Side-chain changes in a minibinder against a GP-PDE domain-containing protein

The target is a GP-PDE domain-containing protein from Gammaproteobacteria.

Target sequence: MKFIAHRGLFQGPDKDKENNPDQIREALGKGFDVEINLRCDESNNLFLGHDYNQYPISKDFLLDSIDRFWIHCKDLEALNHINLFQDANYFWHQEDDYTLTSKNFVWVYPGKKLLKNSILVMPEWDMEVSKIKLDKEIFGVCSDYVLELRESNS

Starting binder sequence: GLTDEQLNAIYEREIEILEREVEILEAFLKFLKEHFNVETDPEAKAATRLTYREVRKLEREIHRLRRAIRRRNGEPPVSPPL

Predicted structure:
């Protein structure tokens, strides 16, 4: 089962650390895959950030860990640019119940019915973290609490 | 009924109220972090988790309201809170 650190977070919400490259490196170092929010400006400069171009990043930042990133494109410029990266696992997701990533994983909007081999997203929105039991038939979970979830469900 | 402008104005006021509630809850989260070890104190940890869950609920509602306004105005959607 894949444990995916939501915006690099792994031990609970922290607005100051979301999409922060140092936080992402820490999550990678703990063995997590990482969901990142990718943005791109008109000059093809890359950034991480939920609502704006918060952290400039290099192409090497993406390439060095490309097989461990779940890339949520936050603007159309990012979506158009990231498709040039052959190995990238990226997706466009708004409010649809389901979307497919570029590597054919099903990304499930929080609270919606899970499919086999799908990604469970933010289960802590609907229940206490201590009560979350992960179905072994899902491919992975994306959460702010992946450290506790991995320890409780390994 | 209400006009599109009137409906948008109602939703904008609801968003303002919800944003104030988020500010209050975030101040409580800051208080917990400053006065307790939120990682090890069971009561502070539980209060922090419940408060974050409420903040996320309010952020989802704010997003729904903003999306409704943009849809009514024929505008493209903005990034969701995910």
């Amino acid at each position: 089962m894949k444990f995916i650190a939501h915006r690099g977070l792994f031990q609970g919400p922290d607005k100051d650390k979301e999409n922060n490259p140092d936080q992402i490196r820490e999550a990678l170092g703990k063995g997590f895959d990482v969901e990142i929010n990718l943005r791109c400006d008109e000059s093809n400069n890359l950034f991480l950030g939920h609502d704006y171009n918060q952290y400039p990043i290099s192409k090497d930042f993406l390439l060095d860990s490309i097989d461990r990133f779940w890339i949520h494109c936050k603007d159309l410029e990012a979506l158009n640019h990231i498709n040039l990266f052959q190995d990238a696992n990226y997706f466009w997701h708004q409010e649809d119940d389901y979307t497919l990533t570029s590597k054919n994983f099903v990304w499930v909007y929080p609270g919606k019915k899970l499919l086999k081999n799908s990604i469970l997203v933010m289960p802590e929105w609907d229940m206490e973290v201590s009560k979350i039991k992960l179905d072994k038939e899902i491919f992975g979970v994306c959460s702010d609490y992946v450290l506790e979830l991995r320890e409780s469900n390994s | 009924g209400l006009t599109d402008e009137q409906l948008n104005a109602i939703y904008e006021r609801e968003i303002e109220i919800l944003e104030r509630e988020v500010e209050i809850l975030e101040a409580f989260l800051k208080f917990l972090k400053e006065h307790f070890n939120v990682e090890t104190d069971p009561e502070a940890k539980a209060a922090t988790r419940l408060t974050y869950r409420e903040v996320r609920k309010l952020e989802r509602e704010i997003h729904r309201l903003r999306r409704a306004i943009r849809r009514r105005n024929g505008e493209p959607p903005v990034s969701p809170p995910l």

All structures and effects on binding here are computational predictions, and none has been measured by experiment.

The first mutant carries R56L and R60K in the binder's second helix, and it is inferior by the score to the starting template. One arginine becomes hydrophobic, while the other gives way to a different positive group. Neither design has a reliable placement on the target, so contacts cannot explain the difference.

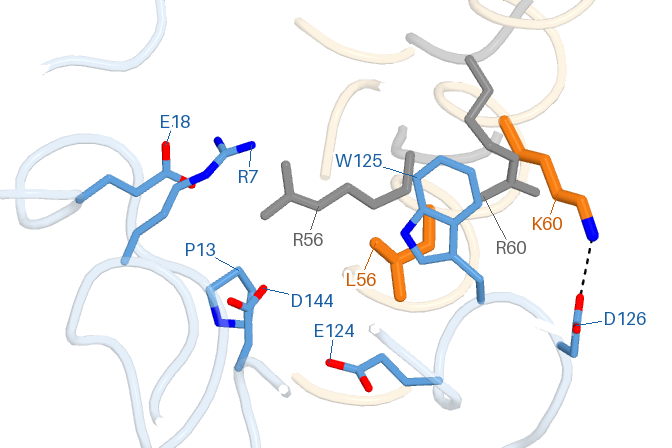
R56L and R60K, with old side chains in gray, new ones in orange, and target residues including P13, W125 and D126 in blue. Each close-up shows one of several predicted models, with close polar atoms joined by dashes; the discussion ignores those that don't recur across predictions.

Pairing K45E with R67Q, also in the second helix, gives a predicted loss. The helix becomes less positive, but the model again settles on no binding arrangement from which to read a cause.

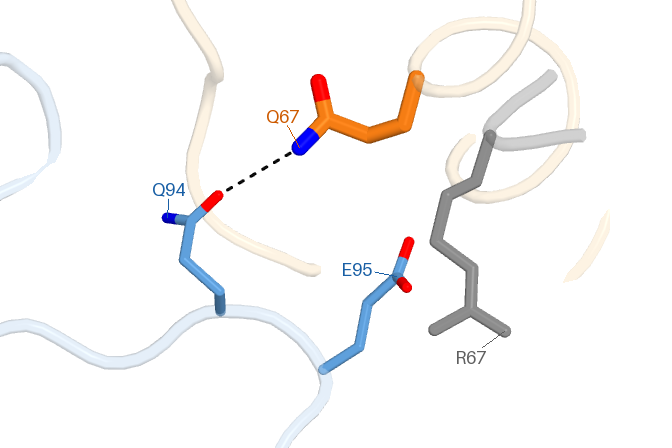
R67Q with target residues Q94 and E95.

With E59W in the second helix and V78H in the C-terminal tail, predicted affinity is lower. The binder's position remains uncertain, leaving the roles of both new rings unknown. The starting sequence stays as the template.

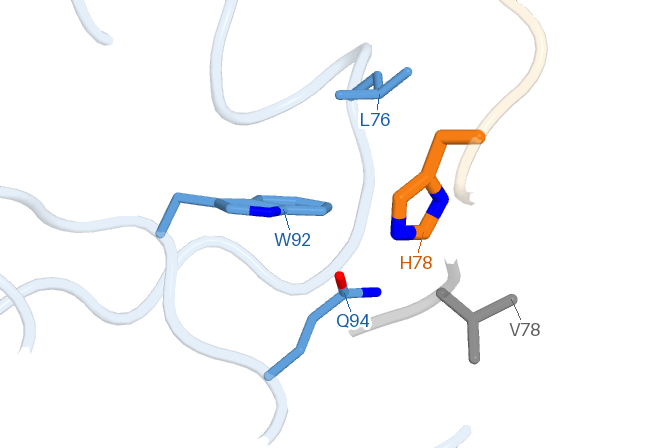
V78H with target L76, W92 and Q94, the old binder superimposed on the new pose.

L82T changes the binder's last residue and brings a predicted gain. The binder now has a defined pose, in which T82 lies against target P110 and W125 and hydrogen bonds through its backbone to target H6. Leucine has the same backbone groups, so the advantage probably comes from the smaller, more polar threonine fitting this site better. L82T enters the template.

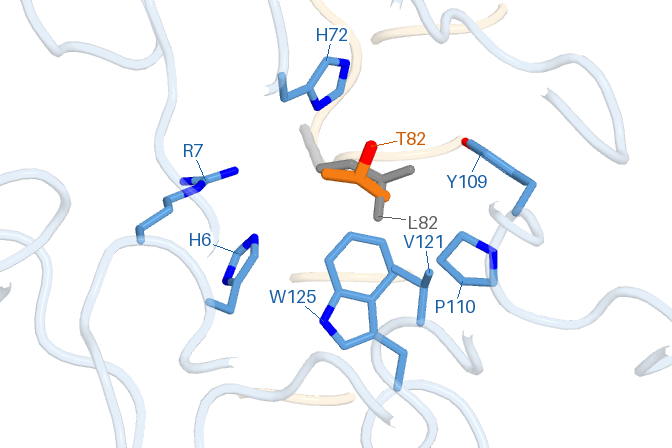
L82T among target residues including H6, R7, P110 and W125.

The combination of R56M in the second helix and P81R in the tail is predicted to be damaging. Methionine preserves the packing of position 56 against target W125. R81 keeps a backbone hydrogen bond to target R7 and adds one to H50, but loses proline's contact with W125 and puts a positive charge near target K15. The salt bridge to target E95 also passes from binder R67 to R70. Repulsion may contribute, although the two changes are not separated.

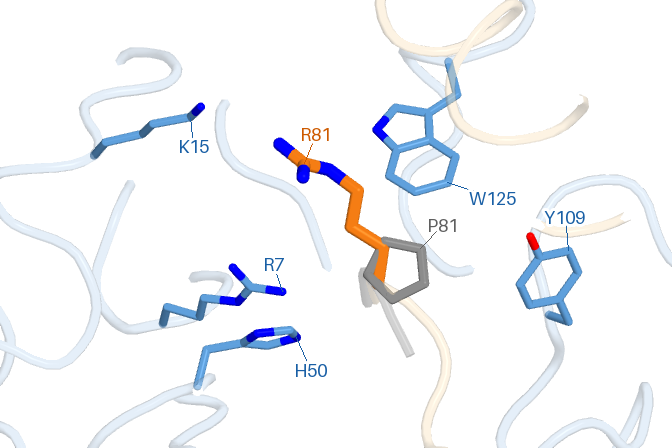
P81R with target R7, K15, H50 and W125.

T82A produces a large predicted loss. The template's threonine touches target H6, P110 and W125, whereas the alanine mutant cannot be placed with confidence. Since leucine also fares worse, this site seems to favor threonine's intermediate size, its branched shape or its hydroxyl group.

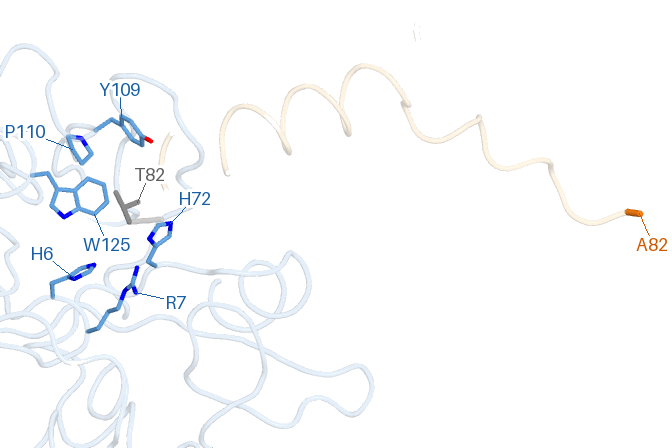
T82A overlaid on the template's pose, with target H6, P110 and W125.

The R60I mutant is less likely to bind, by the model. From the second helix, R60 both rests against target W125 and forms a salt bridge with D126. Isoleucine retains only the packing, and binder R53 also loses its contacts with target D126 and E128. A new salt bridge between binder E59 and target K15 apparently does not compensate. Arginine probably suits this spot because it can serve aromatic and acidic neighbors at once.

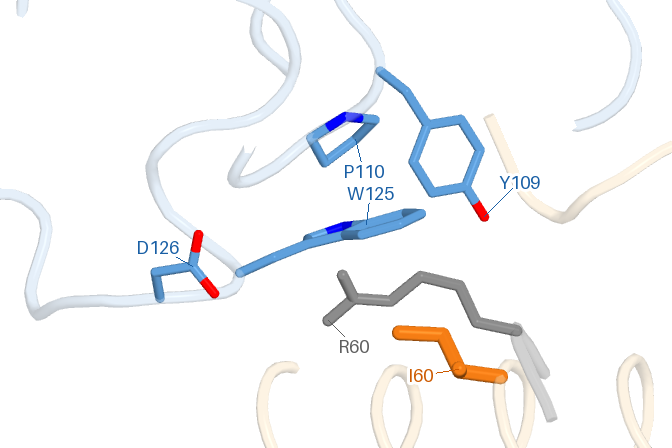
R60I beside target W125 and D126.

Predicted affinity is much lower when R49M and R56M are made together in the second helix. In the template, R49 lies along target V129 and Y145 and pairs with E148, while R56 contacts target W125. The mutant has no dependable pose. Because an earlier mutant containing R56M kept its pose, suspicion falls on the loss of the charge at 49, though R49M is not tested alone.

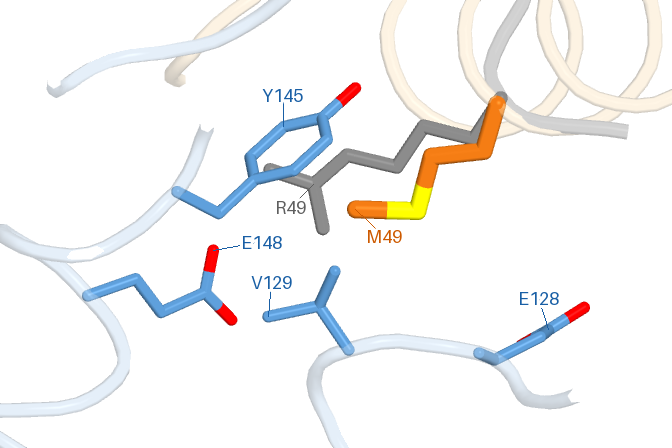
R49M with target V129, Y145 and E148.

R53Y in the second helix, joined by S79L in the tail, is predicted to be severely damaging. R53 packs against target W125 and D126 and forms a salt bridge with E128, while S79 only grazes target K74. Tyrosine cannot supply that charge, and leucine may crowd the tail, but the mutant's placement is too uncertain to distinguish these explanations.

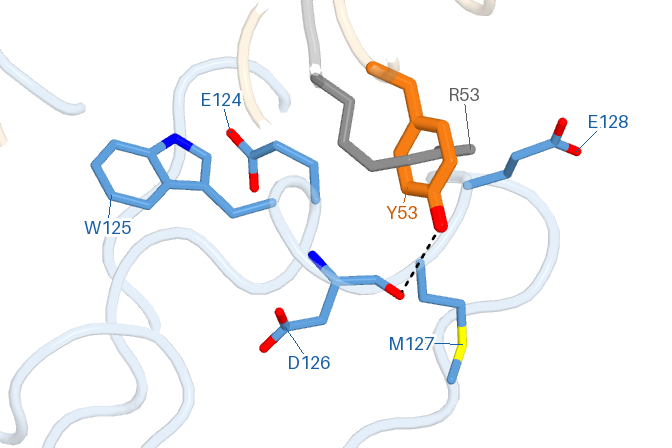
R53Y with target W125, D126 and E128.

E26M in the first helix and P81N in the tail yield a predicted loss. Methionine reduces a salt bridge with target K15 to simple packing. N81 hydrogen bonds to target H50 but gives up proline's contacts with R7 and W125. Elsewhere, binder E59 and S79 gain contacts, while R53 and R60 lose their salt bridges. Either change could be responsible.

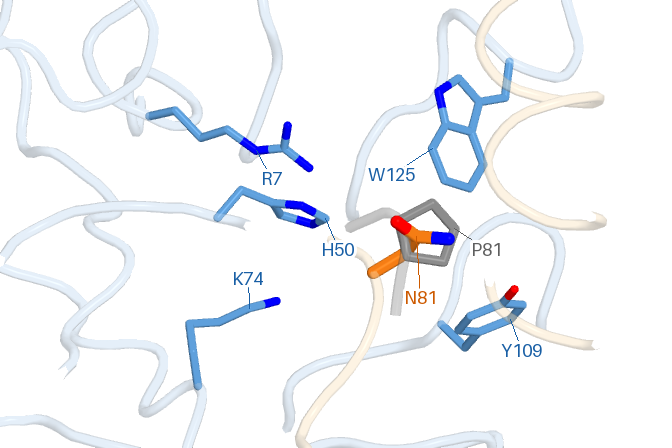
P81N with target R7, H50 and W125.

On its own, P81V is inferior by the score. Valine keeps the packing against target W125 and the backbone bond to R7, and even adds one to H50, so the local contacts do not explain the result. Farther away, binder R53 and R60 lose contacts with target D126, and binder P77 leaves target Q94. Proline's rigid ring may help hold the binder in register.

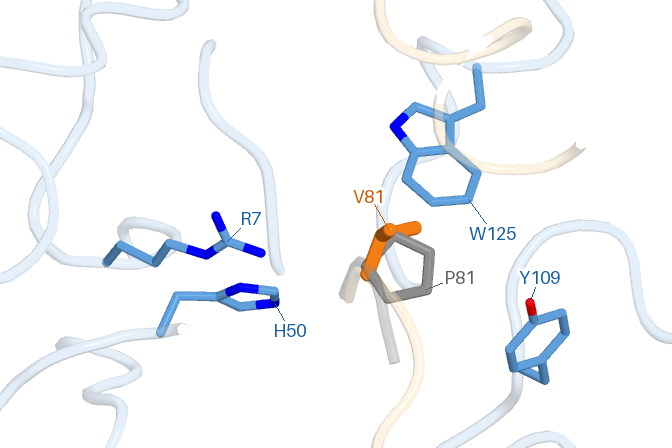
P81V amid target R7, H50, Y109 and W125.

For P81K, predicted affinity is lower. Lysine makes backbone bonds to target R7 and H50 but lacks proline's packing against W125. Binder R60 and H63 reach target Y109, while binder T82 loses its bond to target H6 and binder R53 its salt bridge. Every replacement at 81 gains a bond to target H50 without improving the design, which suggests that proline's shape matters more.

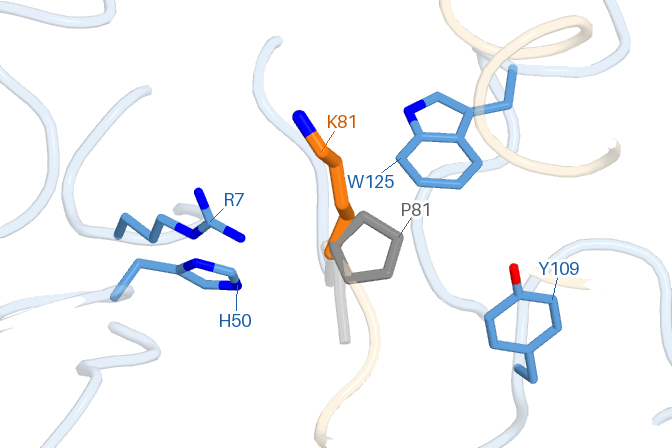
P81K with target R7, H50, Y109 and W125.

E59K reverses a charge in the second helix, and the mutant is far less likely to bind, by the model. E59 has no persistent target contact in the template, so no broken contact accounts for the disappearance of a reliable pose. It does pair with target K15 in several earlier mutants, however, suggesting that a lysine here would be repelled.

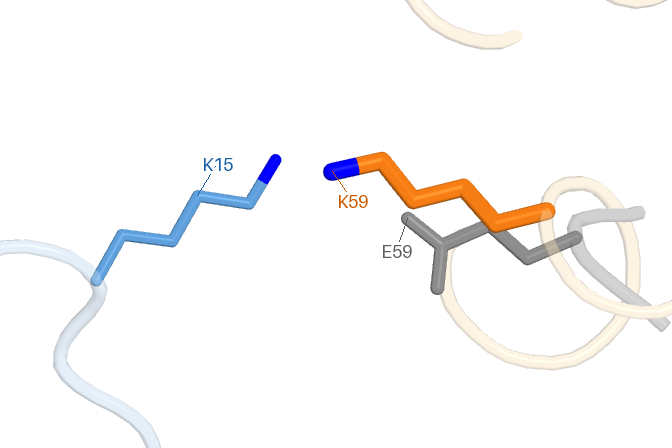
E59K overlaid on the template's pose, with target K15.

Together, R56H in the second helix and P80N in the tail give a large predicted gain. Histidine keeps arginine's packing against target W125 and adds a hydrogen bond to it. N80 loses proline's backbone bond to target H50 but keeps the one to K74, along with the packing against H93 and Q94. It also makes backbone-to-backbone bonds with target H93 and Q94, bonds through its side chain to the Q94 backbone, and touches Y109.

Unlike proline, asparagine can donate hydrogen bonds from both its backbone and its side chain, which plausibly fastens the tail to this target loop. Neither change is tested alone, so the credit cannot be divided. Both join L82T in the template.

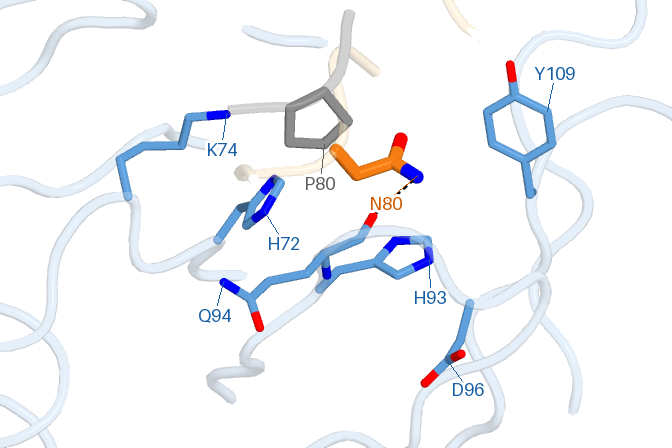
P80N with target K74, H93, Q94 and Y109.

Y52W, in the second helix, is predicted to be advantageous. Tyrosine contacts target P13, whereas tryptophan spans both P13 and K15, so its broader ring probably covers this loop better. Binder E59 and R71 gain salt bridges to target K15 and E95 respectively, although binder R53, R60 and R67 shed some contacts. The change is carried forward.

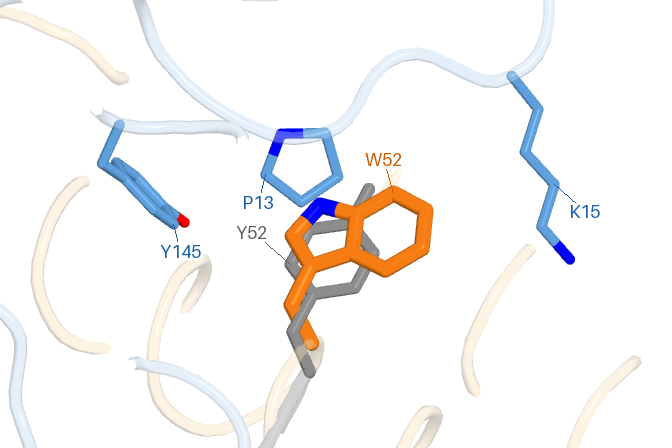
Y52W with target P13, K15 and Y145.

A mutant with K45Q in the second helix and S79E in the tail shows a predicted loss. K45 only brushes target E148, and glutamine makes no lasting contact. E79 retains serine's hydrogen bond to target H72 and meets W92, but loses both the bond and the packing with K74, despite their opposite charges. Glutamate may be too long here, or the missing charge at 45 may matter. The template is unchanged.

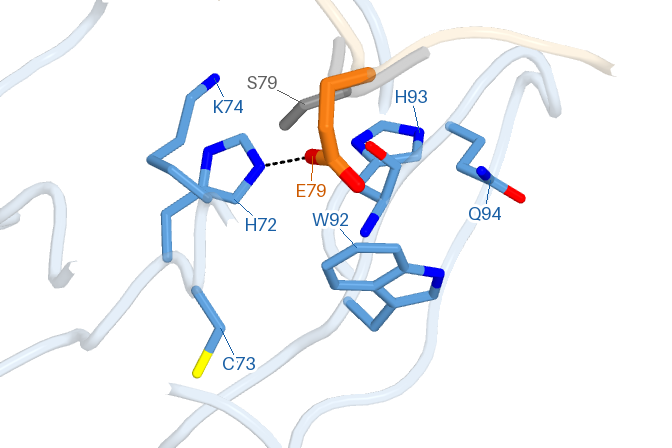
S79E with target H72, K74 and W92.

Predicted affinity is higher with E39L, in the loop between the helices, and H63W, in the second helix. Leucine exchanges a hydrogen bond to target Q11 for packing against it. H63 scarcely reaches target Y109, while the larger W63 rests on target E95. The tail adjusts too: N80 gains a hydrogen bond to target H93, while bonds to target H72 and K74 are lost. Added packing at either changed position may explain the gain, and both changes are kept.

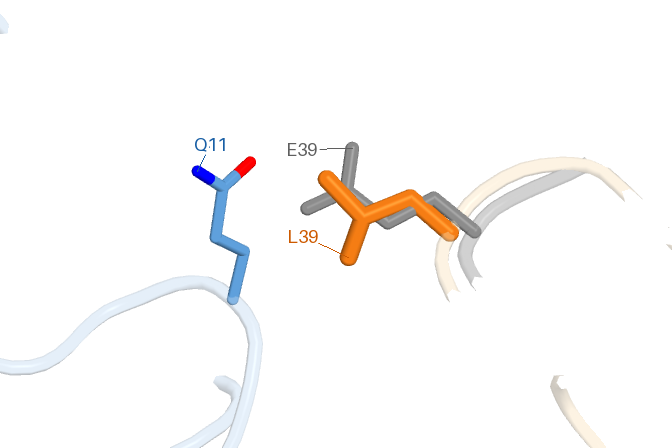
E39L beside target Q11.

This last mutant is the best design overall and is far superior to the start by the score. It carries E39L, Y52W, R56H, H63W, P80N and L82T, and its interface is modeled with confidence.

Final binder sequence: GLTDEQLNAIYEREIEILEREVEILEAFLKFLKEHFNVLTDPEAKAATRLTWREVHKLEREIWRLRRAIRRRNGEPPVSNPT

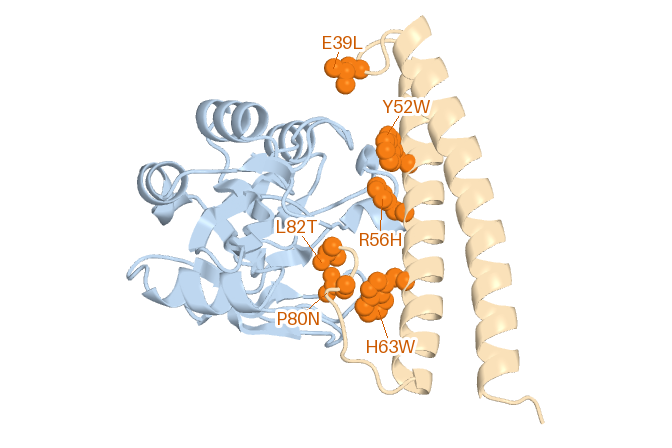
The final complex, with the target in pale blue, the binder in pale orange, and side chains that differ from the start as orange spheres.

Against this target, the predictions favor a closely fitted tail. Binder N80 hydrogen bonds along target H93 and Q94, P81 provides a rigid ring beside target W125, and the compact T82 packs among target Y109, P110, V121 and W125 while its backbone bonds to H6 and R7. On the second helix they favor rings: W52 over target P13 and K15, H56 against target W125, and W63 on target E95. Leucine at 39 adds packing against target Q11. Of the adopted changes, only L82T and Y52W are supported individually.

The favored charges complement the target's. Binder E26 and E59 pair with target K15, while binder K33 meets target D14. Long, positive side chains face the other acidic sites, with binder K45 and R49 at target E148, R60 at target D126, and R70 and R71 at target E95. The predictions argue against alanine or leucine at 82, replacing the proline at 81, lysine at 59 and isoleucine at 60. Less directly, because those changes come in pairs, they also discourage removing the charges at 26, 49 and 53 or enlarging the serine at 79.